# Mutations at the interface between a minibinder and Profilin-3

A single lysine supplies the only positive side chain in a largely helical patch on Profilin-3 from Chromadorea, the target of this work. The rest of the patch consists mostly of small or polar residues, with a few hydrophobic ones and one tyrosine. The structures and all effects on binding described here were computed with a predictive model, and none was measured.

Target sequence: MSWSDIINNNLIGSGNVSKAAILGFDGAVWAKSDNFNISVEEAVAAGKAFTSLDALLGTGLRLEGQKFLVLNADNDRIIGKQGGSGFFIYKTIQAVIISIYEKGLQPEMCSKTTGALADYFRSIKY

Starting binder sequence: SLEAEAERLLELAKTAKSKKDKRAYAAQFLSTMIDIGKELIAQGKEEEGYEYYERGFETNAEYVSESNQ

Backbone model:
């Protein structure tokens, strides 16, 4: 199964996630949903987010040109919100998984799905 | 039990007549399998928990893929 299949089937296809991406820690896009218009600069910031958690709490994180307020950040995940939308970023061994929920979806379901996938990646060394 | 609920949801996904219903049951199956896996991991049974995650994701993916054909 390709990285793109994982995005489309396991995240978007769960019904709990509106947009998603898998990035290397350097910001390289391994895959993303077609509707997720993350820029190169945003991908670099997101891929490196876990190296500067305190700064993120102060600055927020920009995705698709929109600034999200970072509500919580620890070594395993980062949570942000902007209006009725929000994001989760989960760290794995080699990558970060970004999920976005939009109005109408439940944040805790988005987090649960993304977190389970990240844990699975770790179980297979990714 | 969550195990019995997962089995029920999988059977519903297999036997539902519409693609919409199949997808909905498969998504609920995935959610239940994640719940089981999280509980097992919380008990220190990590390998078992990851197997539930894998089965949930793989099964749901089959129903998403089939509907795109």
């Amino acid at each position: 199964m390709s990285w793109s299949d994982i995005i489309n089937n396991n995240l978007i296809g769960s019904g709990n996630v509106s947009k998603a991406a898998i990035l290397g820690f350097d910001g390289a896009v391994w895959a993303k949903s077609d509707n997720f218009n993350i820029s190169v600069e945003e991908a670099v910031a997101a891929g490196k987010a876990f190296t500067s958690l305190d700064a993120l709490l102060g600055t927020g994180l920009r995705l698709e040109g929109q600034k999200f307020l970072v509500l919580n950040a620890d070594n395993d995940r980062i949570i942000g919100k902007q209006g009725g939308s929000g994001f989760f970023i989960y760290k794995t061994i080699q990558a970060v998984i970004i999920s976005i929920y939009e109005k109408g979806l439940q944040p805790e379901m988005c987090s649960k799905t993304t977190g389970a996938l990240a844990d699975y990646f770790r179980s297979i060394k990714y | 039990s969550l195990e019995a609920e997962a089995e029920r949801l999988l059977e519903l996904a297999k036997t539902a007549k519409s693609k919409k219903d199949k997808r909905a049951y498969a998504a609920q199956f995935l959610s239940t399998m994640i719940d089981i896996g999280k509980e097992l991991i919380a008990q220190g049974k990590e390998e078992e928990g990851y197997e539930y995650y894998e089965r949930g994701f793989e099964t749901n993916a089959e129903y998403v893929s089939e509907s795109n054909q």

The 69-residue binder met the target with its second and third helices. Helix 2 lay mainly against the target's lysine, Lys112, while helix 3 ran from target Ser123 and Tyr120, across Ala116, to Asn9. All mutations were in the binder. Each mutant was made from and compared with the parent sequence, meaning the best design up to that point.

## Phe57Leu

Phe57, in binder helix 3, rested against target Asn10, Ala116 and Leu117. With leucine in its place, the mutant ranked far lower than the parent sequence, and the model could not place it reliably on the target. Leucine is hydrophobic but smaller and not flat, so it probably covered this surface less well than the ring.

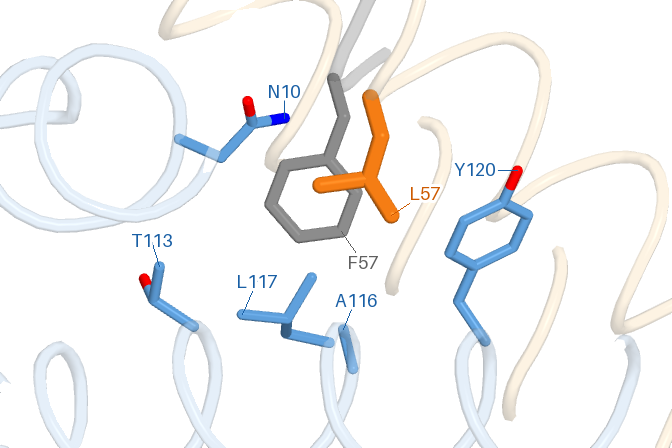
Phe57Leu, with the old side chain in gray, the new one in orange, and target Asn10, Thr113, Ala116, Leu117 and Tyr120 in blue. These views use one predicted model apiece and draw its polar contacts as dashes; the description keeps to bonds found in a majority of the models.

## Tyr53Lys + Phe57Gln + Val64Tyr

Along helix 3, this mutant replaced Phe57 together with Tyr53, which lay on target Ala116, and Val64, which touched target Asn9 and Gly13. It came out far behind in the prediction, with no dependable binding geometry. Exchanging two aromatic rings for flexible polar chains may have uncovered the target's Ala116, although the three effects could not be separated.

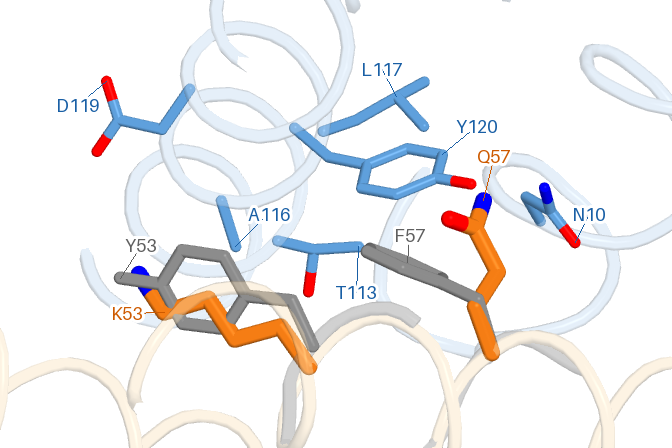
Phe57Gln and Tyr53Lys, overlaid on the parent's pose, with target Asn10, Ala116, Leu117 and Tyr120.

## Ile34Val + Asp35Asn + Phe57Trp

In helix 2, Ile34 contacted target Lys112 and Ala116, and Asp35 formed a salt bridge with that lysine. Shortening the first, neutralizing the second and enlarging Phe57 to tryptophan made the design far less likely to bind, by the model. No credible complex emerged. The lost charge, reduced packing or an oversized ring could each have contributed.

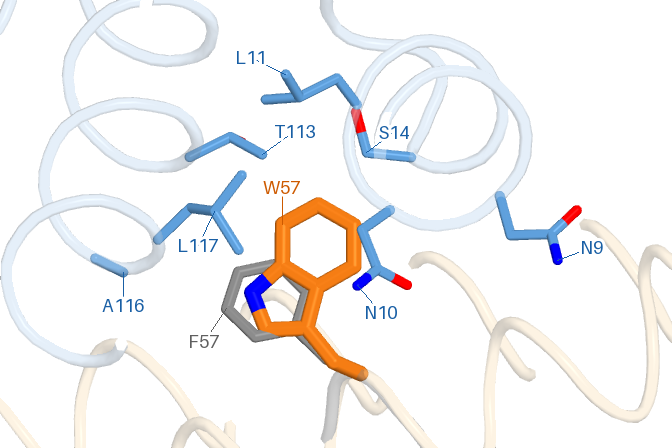
Phe57Trp, superimposed on the parent's pose, among target Asn10, Ser14, Thr113, Ala116 and Leu117.

## Phe57Ile

Isoleucine alone replaced the ring that covered target Asn10, Ala116 and Leu117. The mutant ranked far lower, and its position on the target was uncertain. As with leucine, hydrophobic character seemed insufficient without the reach and broad face of phenylalanine.

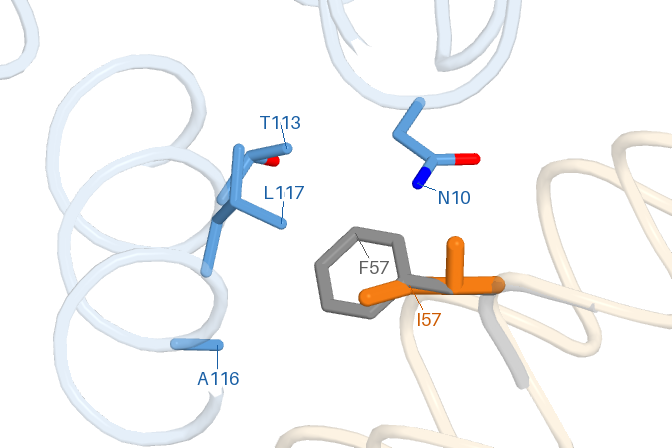
Phe57Ile, set onto the parent's pose, beside target Asn10, Thr113, Ala116 and Leu117.

## Ile34Arg

Binder Ile34, which nestled against target Lys112 and Ala116, became arginine. This single mutation put the design far behind in the prediction and left it without a well-defined docking arrangement. Arginine likely fitted poorly where a compact nonpolar group had been, and it would also have brought a positive charge close to the target's lysine.

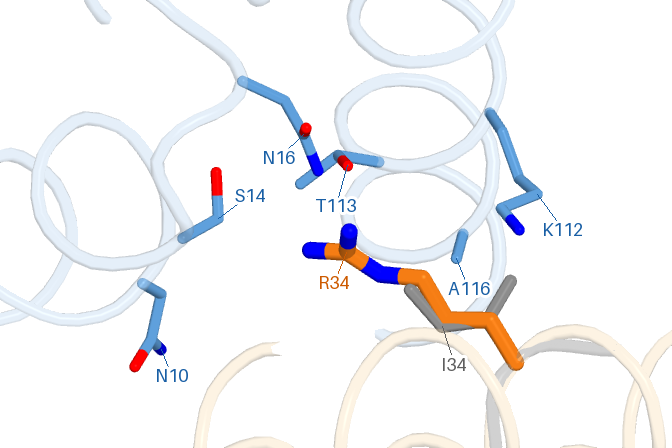
Ile34Arg, overlaid on the parent's pose, near target Ser14, Lys112, Thr113 and Ala116.

## Tyr50Arg + Tyr53Phe + Phe57Leu

Tyr50 of helix 3, which lay over target Asp119 and Ser123, was changed to arginine, while Tyr53 lost its hydroxyl and Phe57 became leucine, both beside target Ala116. By the model, the mutant was far less likely to bind, and it had no trustworthy placement. Phe57Leu had produced such a drop by itself, so little could be inferred about the two tyrosines.

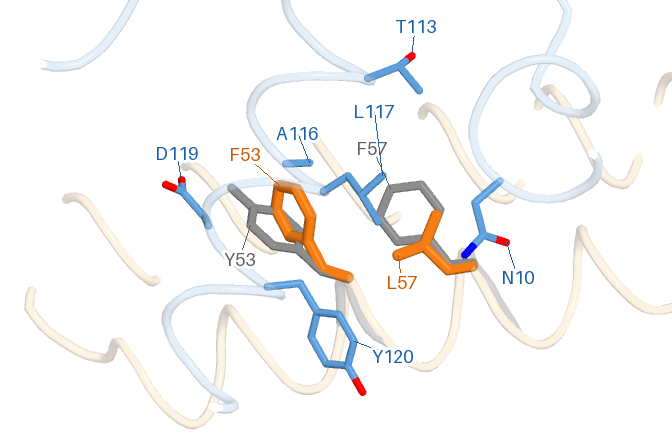
Phe57Leu and Tyr53Phe, superimposed on the parent's pose, with target Asn10, Ala116, Asp119 and Tyr120.

## Ser31Asp + Tyr53Met + Glu54His

Binder Ser31 hydrogen-bonded to target Lys112, Tyr53 touched target Ala116, and Glu54 both leaned on and hydrogen-bonded to target Tyr120. Replacing all three gave a mutant that ranked far lower, with no reliable interface to inspect. Aspartate might have been expected to suit the nearby lysine, but any such benefit evidently failed to offset the costs of the combination.

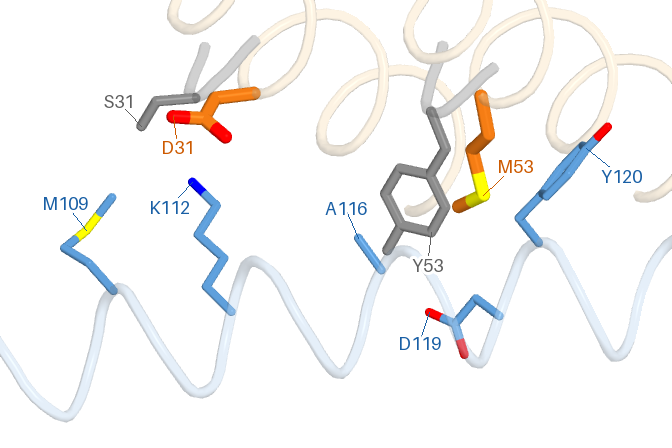
Ser31Asp and Tyr53Met with target Met109, Lys112, Ala116, Asp119 and Tyr120.

## Ser31Tyr + Lys38Tyr + Phe57Ile

Tyrosines replaced Ser31 and Lys38, both helix 2 neighbors of target Lys112, and isoleucine replaced Phe57 over target Ala116. The design finished far behind the parent sequence in the prediction, and its bound geometry was unresolved. Phe57Ile could account for this alone, and the added rings did not compensate for it.

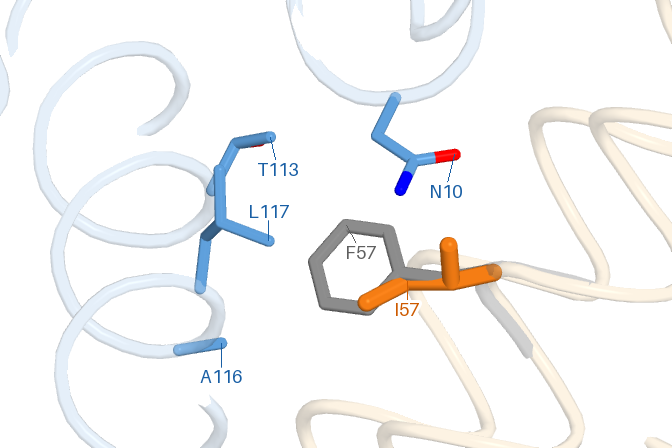
Phe57Ile, placed on the parent's pose, facing target Asn10, Thr113, Ala116 and Leu117.

## Ser31Gln + Asp35Glu + Tyr50His

Ser31 and Asp35, the polar partners of target Lys112, were both lengthened, and histidine replaced Tyr50 over target Asp119 and Ser123. The mutant ranked far lower and could not be docked with any certainty. Because polarity and the negative charge were preserved, side-chain length near the lysine may have mattered, though the smaller ring at position 50 was another possible cause.

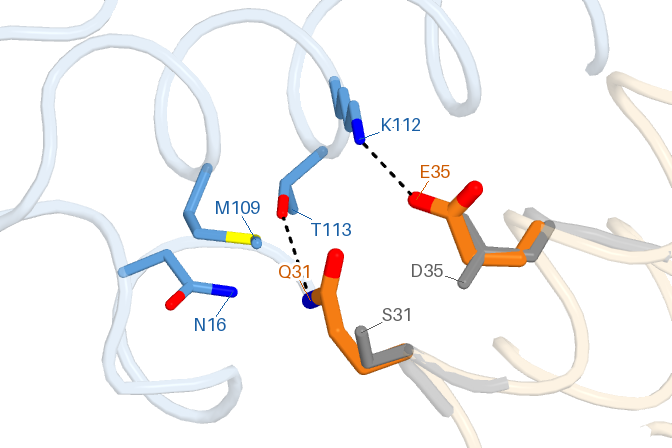
Ser31Gln and Asp35Glu beside target Asn16, Met109, Lys112 and Thr113.

## Ile34Tyr + Tyr50His + Val64Thr

These mutations spanned the interface, altering Ile34 at target Lys112 and Ala116, Tyr50 at target Asp119 and Ser123, and Val64 at target Asn9 and Gly13. The model judged the mutant far less likely to bind and found no convincing orientation for it. Tyrosine may have crowded position 34, while the other two mutations made packing residues more polar.

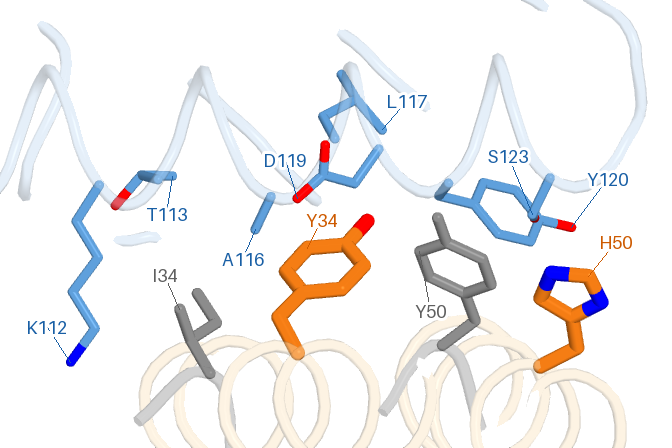
Ile34Tyr and Tyr50His with target Lys112, Ala116, Asp119 and Ser123.

## Ser31Glu + Ile34Ser + Asp35Lys

All three original residues engaged target Lys112: Ser31 by a hydrogen bond, Ile34 by packing and Asp35 by a salt bridge. Their replacement came out far behind in the prediction, without a dependable complex. A lysine at position 35 would probably repel the target's lysine, and serine offers little of isoleucine's nonpolar surface. The starting design remained the parent sequence.

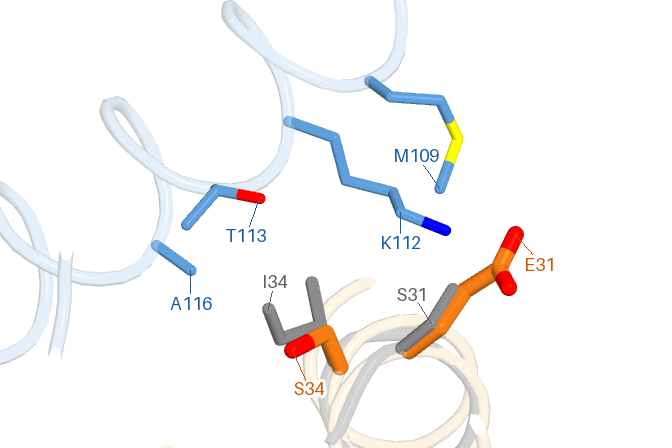
Ser31Glu and Ile34Ser, overlaid on the parent's pose, with target Met109, Lys112, Thr113 and Ala116.

## Ser65Glu

Ser65, near the end of helix 3, only grazed target Asn9. With glutamate there, the mutant ranked far higher and became the parent sequence. Glu65 formed a hydrogen bond to target Asn9, probably because the longer side chain could reach the amide. It also lay near the negative charge of target Asp5, but any repulsion was apparently outweighed.

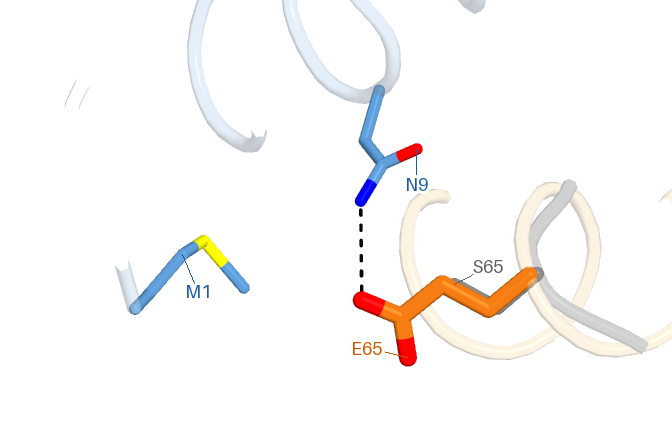
Ser65Glu with target Met1 and Asn9.

## Ala27Arg

Arginine replaced Ala27 of helix 2, which made only marginal contact with target Ser14. By the model, this design was far less likely to bind than the parent sequence carrying Glu65, and it was dropped. Arg27 hydrogen-bonded to the backbone of target Gly13 and lay against target Ser14 and Gly15, while binder Tyr53 gained contact with target Asp119. These added contacts did not explain the decline.

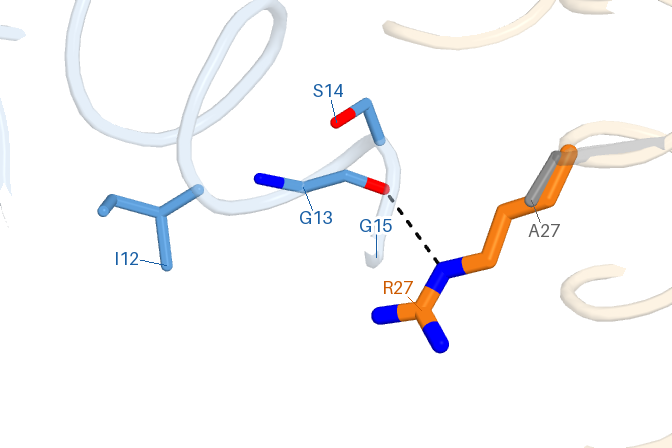
Ala27Arg next to target Ile12, Gly13, Ser14 and Gly15.

## Ser31Asn + Lys38Ser + Glu58Met

In the parent sequence, Ser31 hydrogen-bonded to target Lys112, Lys38 now only brushed that lysine, and Glu58 in helix 3 had no persistent target partner. The triple mutant came out far ahead in the prediction, and all three mutations joined Glu65 in the new parent sequence.

Asn31 hydrogen-bonded to Asn16 in a target loop and rested on target Met109, whereas neither Ser38 nor Met58 consistently touched the target. Binder Ile34 and Phe57 both gained packing against target Thr113, and binder Tyr53 against target Tyr120. The new amide may have helped the helices seat more closely, and removing Lys38 may have eased repulsion from target Lys112. No mutation was tested alone, so the gain belonged to the set.

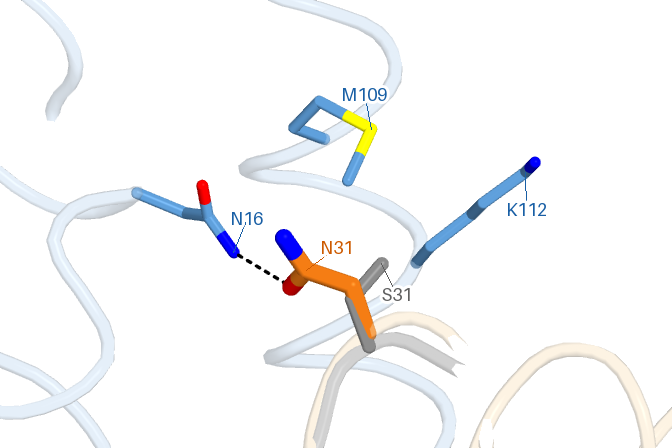
Ser31Asn with target Asn16, Met109 and Lys112.

## Ala27Asn + Tyr50Leu + Ala61Ser

Polar residues replaced Ala27, at the fringe of target Ser14, and Ala61, which sat on target Asn9, while leucine replaced Tyr50 over target Asp119 and Ser123. The mutant ranked far lower. Asn27 bonded to the backbone of target Gly13 and touched Ser14, Ser61 added a hydrogen bond to target Asn9, and Leu50 kept the tyrosine's partners. However, target Tyr120 lost its packing with binder Tyr53 and its hydrogen bond with binder Glu54, which may have cost more than the new bonds supplied.

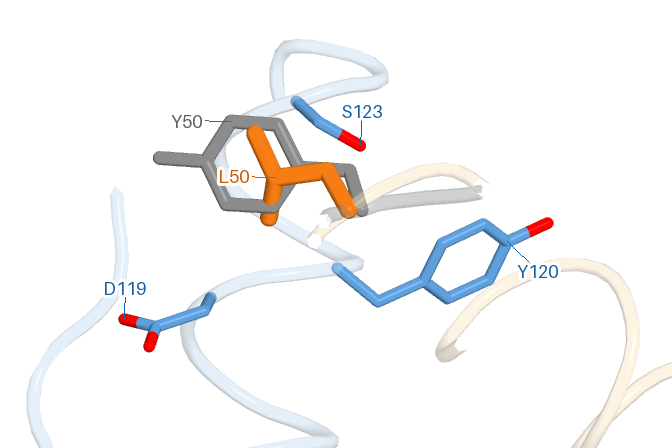
Tyr50Leu beside target Asp119, Tyr120 and Ser123.

## Phe57Thr

Phe57, by now in contact with target Asn10, Thr113, Ala116 and Leu117, was changed to threonine. The model found the mutant far less likely to bind and gave it no reliable placement. A small, branched side chain presumably could not span these residues, and the mutations carried forward had not made the ring dispensable.

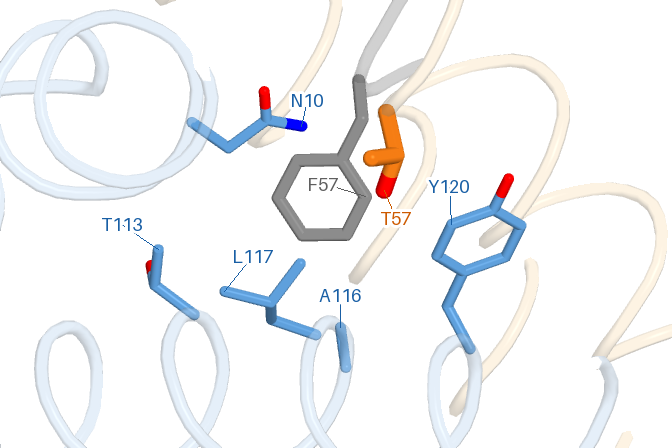
Phe57Thr among target Asn10, Thr113, Ala116, Leu117 and Tyr120.

## Glu54His

Histidine was substituted for Glu54, which lay against target Tyr120 and hydrogen-bonded to it. The mutant ranked lower than the parent sequence, a plain rather than a large decline. His54 retained both interactions, so the contacts offered no explanation. A charged carboxylate may simply have been the better acceptor for the tyrosine hydroxyl.

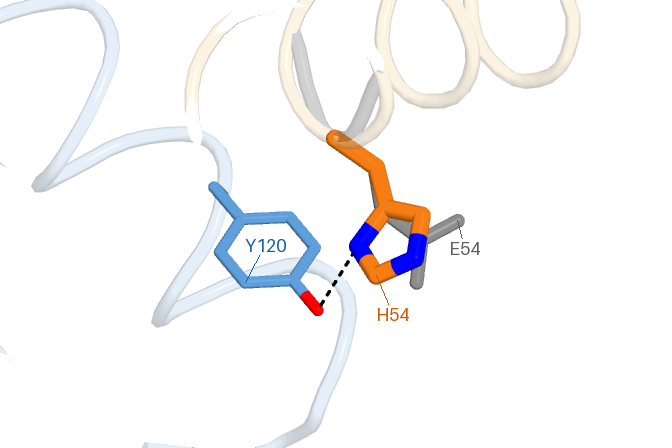
Glu54His with target Tyr120.

## Leu30Phe + Asn31Tyr + Ala61Ser

Aromatic rings replaced Leu30, which touched target Ser14, and Asn31, which engaged target Asn16 and Met109, while Ala61 on target Asn9 became serine. In the prediction, the mutant fell far behind. Phe30 contacted target Thr113 instead of Ser14, and Tyr31 hydrogen-bonded to target Asn16 and Thr113 while lying on Met109 and Lys112. Binder Ser61 and Asn60 both bonded to target Asn9, the latter to its backbone.

Although binder Phe57 gained contact with target Tyr120, binder Tyr53 lost it, and neither Ile34 nor Phe57 still reached target Thr113. The bulkier helix 2 residues may have displaced this central packing.

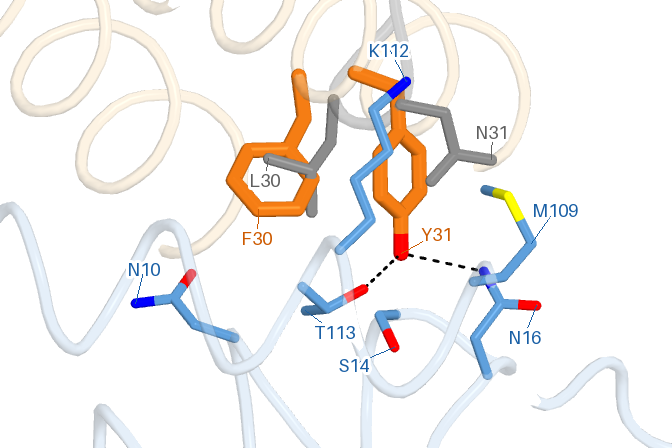
Asn31Tyr and Leu30Phe with target Ser14, Asn16, Met109, Lys112 and Thr113.

## Ser31Asn + Lys38Ser + Glu58Met + Ser65Glu

The best design overall carried these four mutations. It ranked far higher than the starting design, and its interface was predicted with confidence.

Final binder sequence: SLEAEAERLLELAKTAKSKKDKRAYAAQFLNTMIDIGSELIAQGKEEEGYEYYERGFMTNAEYVEESNQ

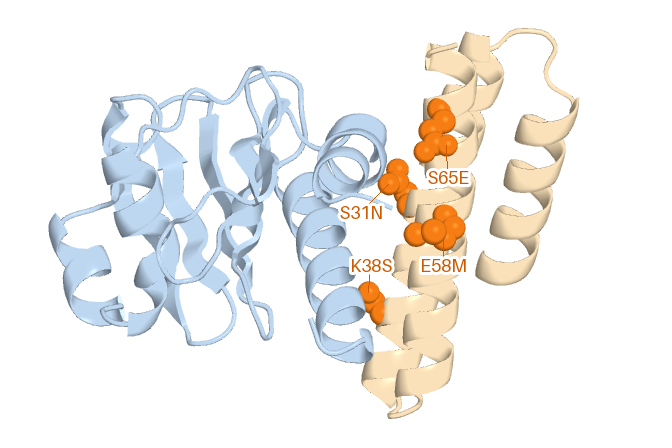
The whole final complex, with the target in pale blue, the binder in pale orange and the side chains that differ from the start as orange spheres.

## What the predictions favored against Profilin-3

The predictions favored a closely fitted hydrophobic center, with binder Phe57 over target Asn10, Thr113, Ala116 and Leu117, and binder Ile34 against target Lys112, Thr113 and Ala116. The binder's Tyr50, Tyr53, Leu30, Ala61 and Val64 extended this packing, though they were changed only in combinations and their individual importance remained uncertain.

Around that center, the model preferred particular polar partners. Single mutations supported glutamate at binder position 65 for target Asn9 and at position 54 for target Tyr120. The best design also kept Asp35 paired with target Lys112 and placed Asn31 at target Asn16, the latter favored as a set with Ser38 and Met58.

The clearest mutations to avoid were smaller, nonaromatic residues at binder position 57 and arginine at 34 or 27. Combinations that altered Asp35, put aromatic rings at 30 and 31, or loosened contacts with target Thr113 or Tyr120 also ranked far lower. Additional hydrogen bonds at the rim did not by themselves make a design more likely to bind, by the model, which favored them only in designs that kept the central packing intact.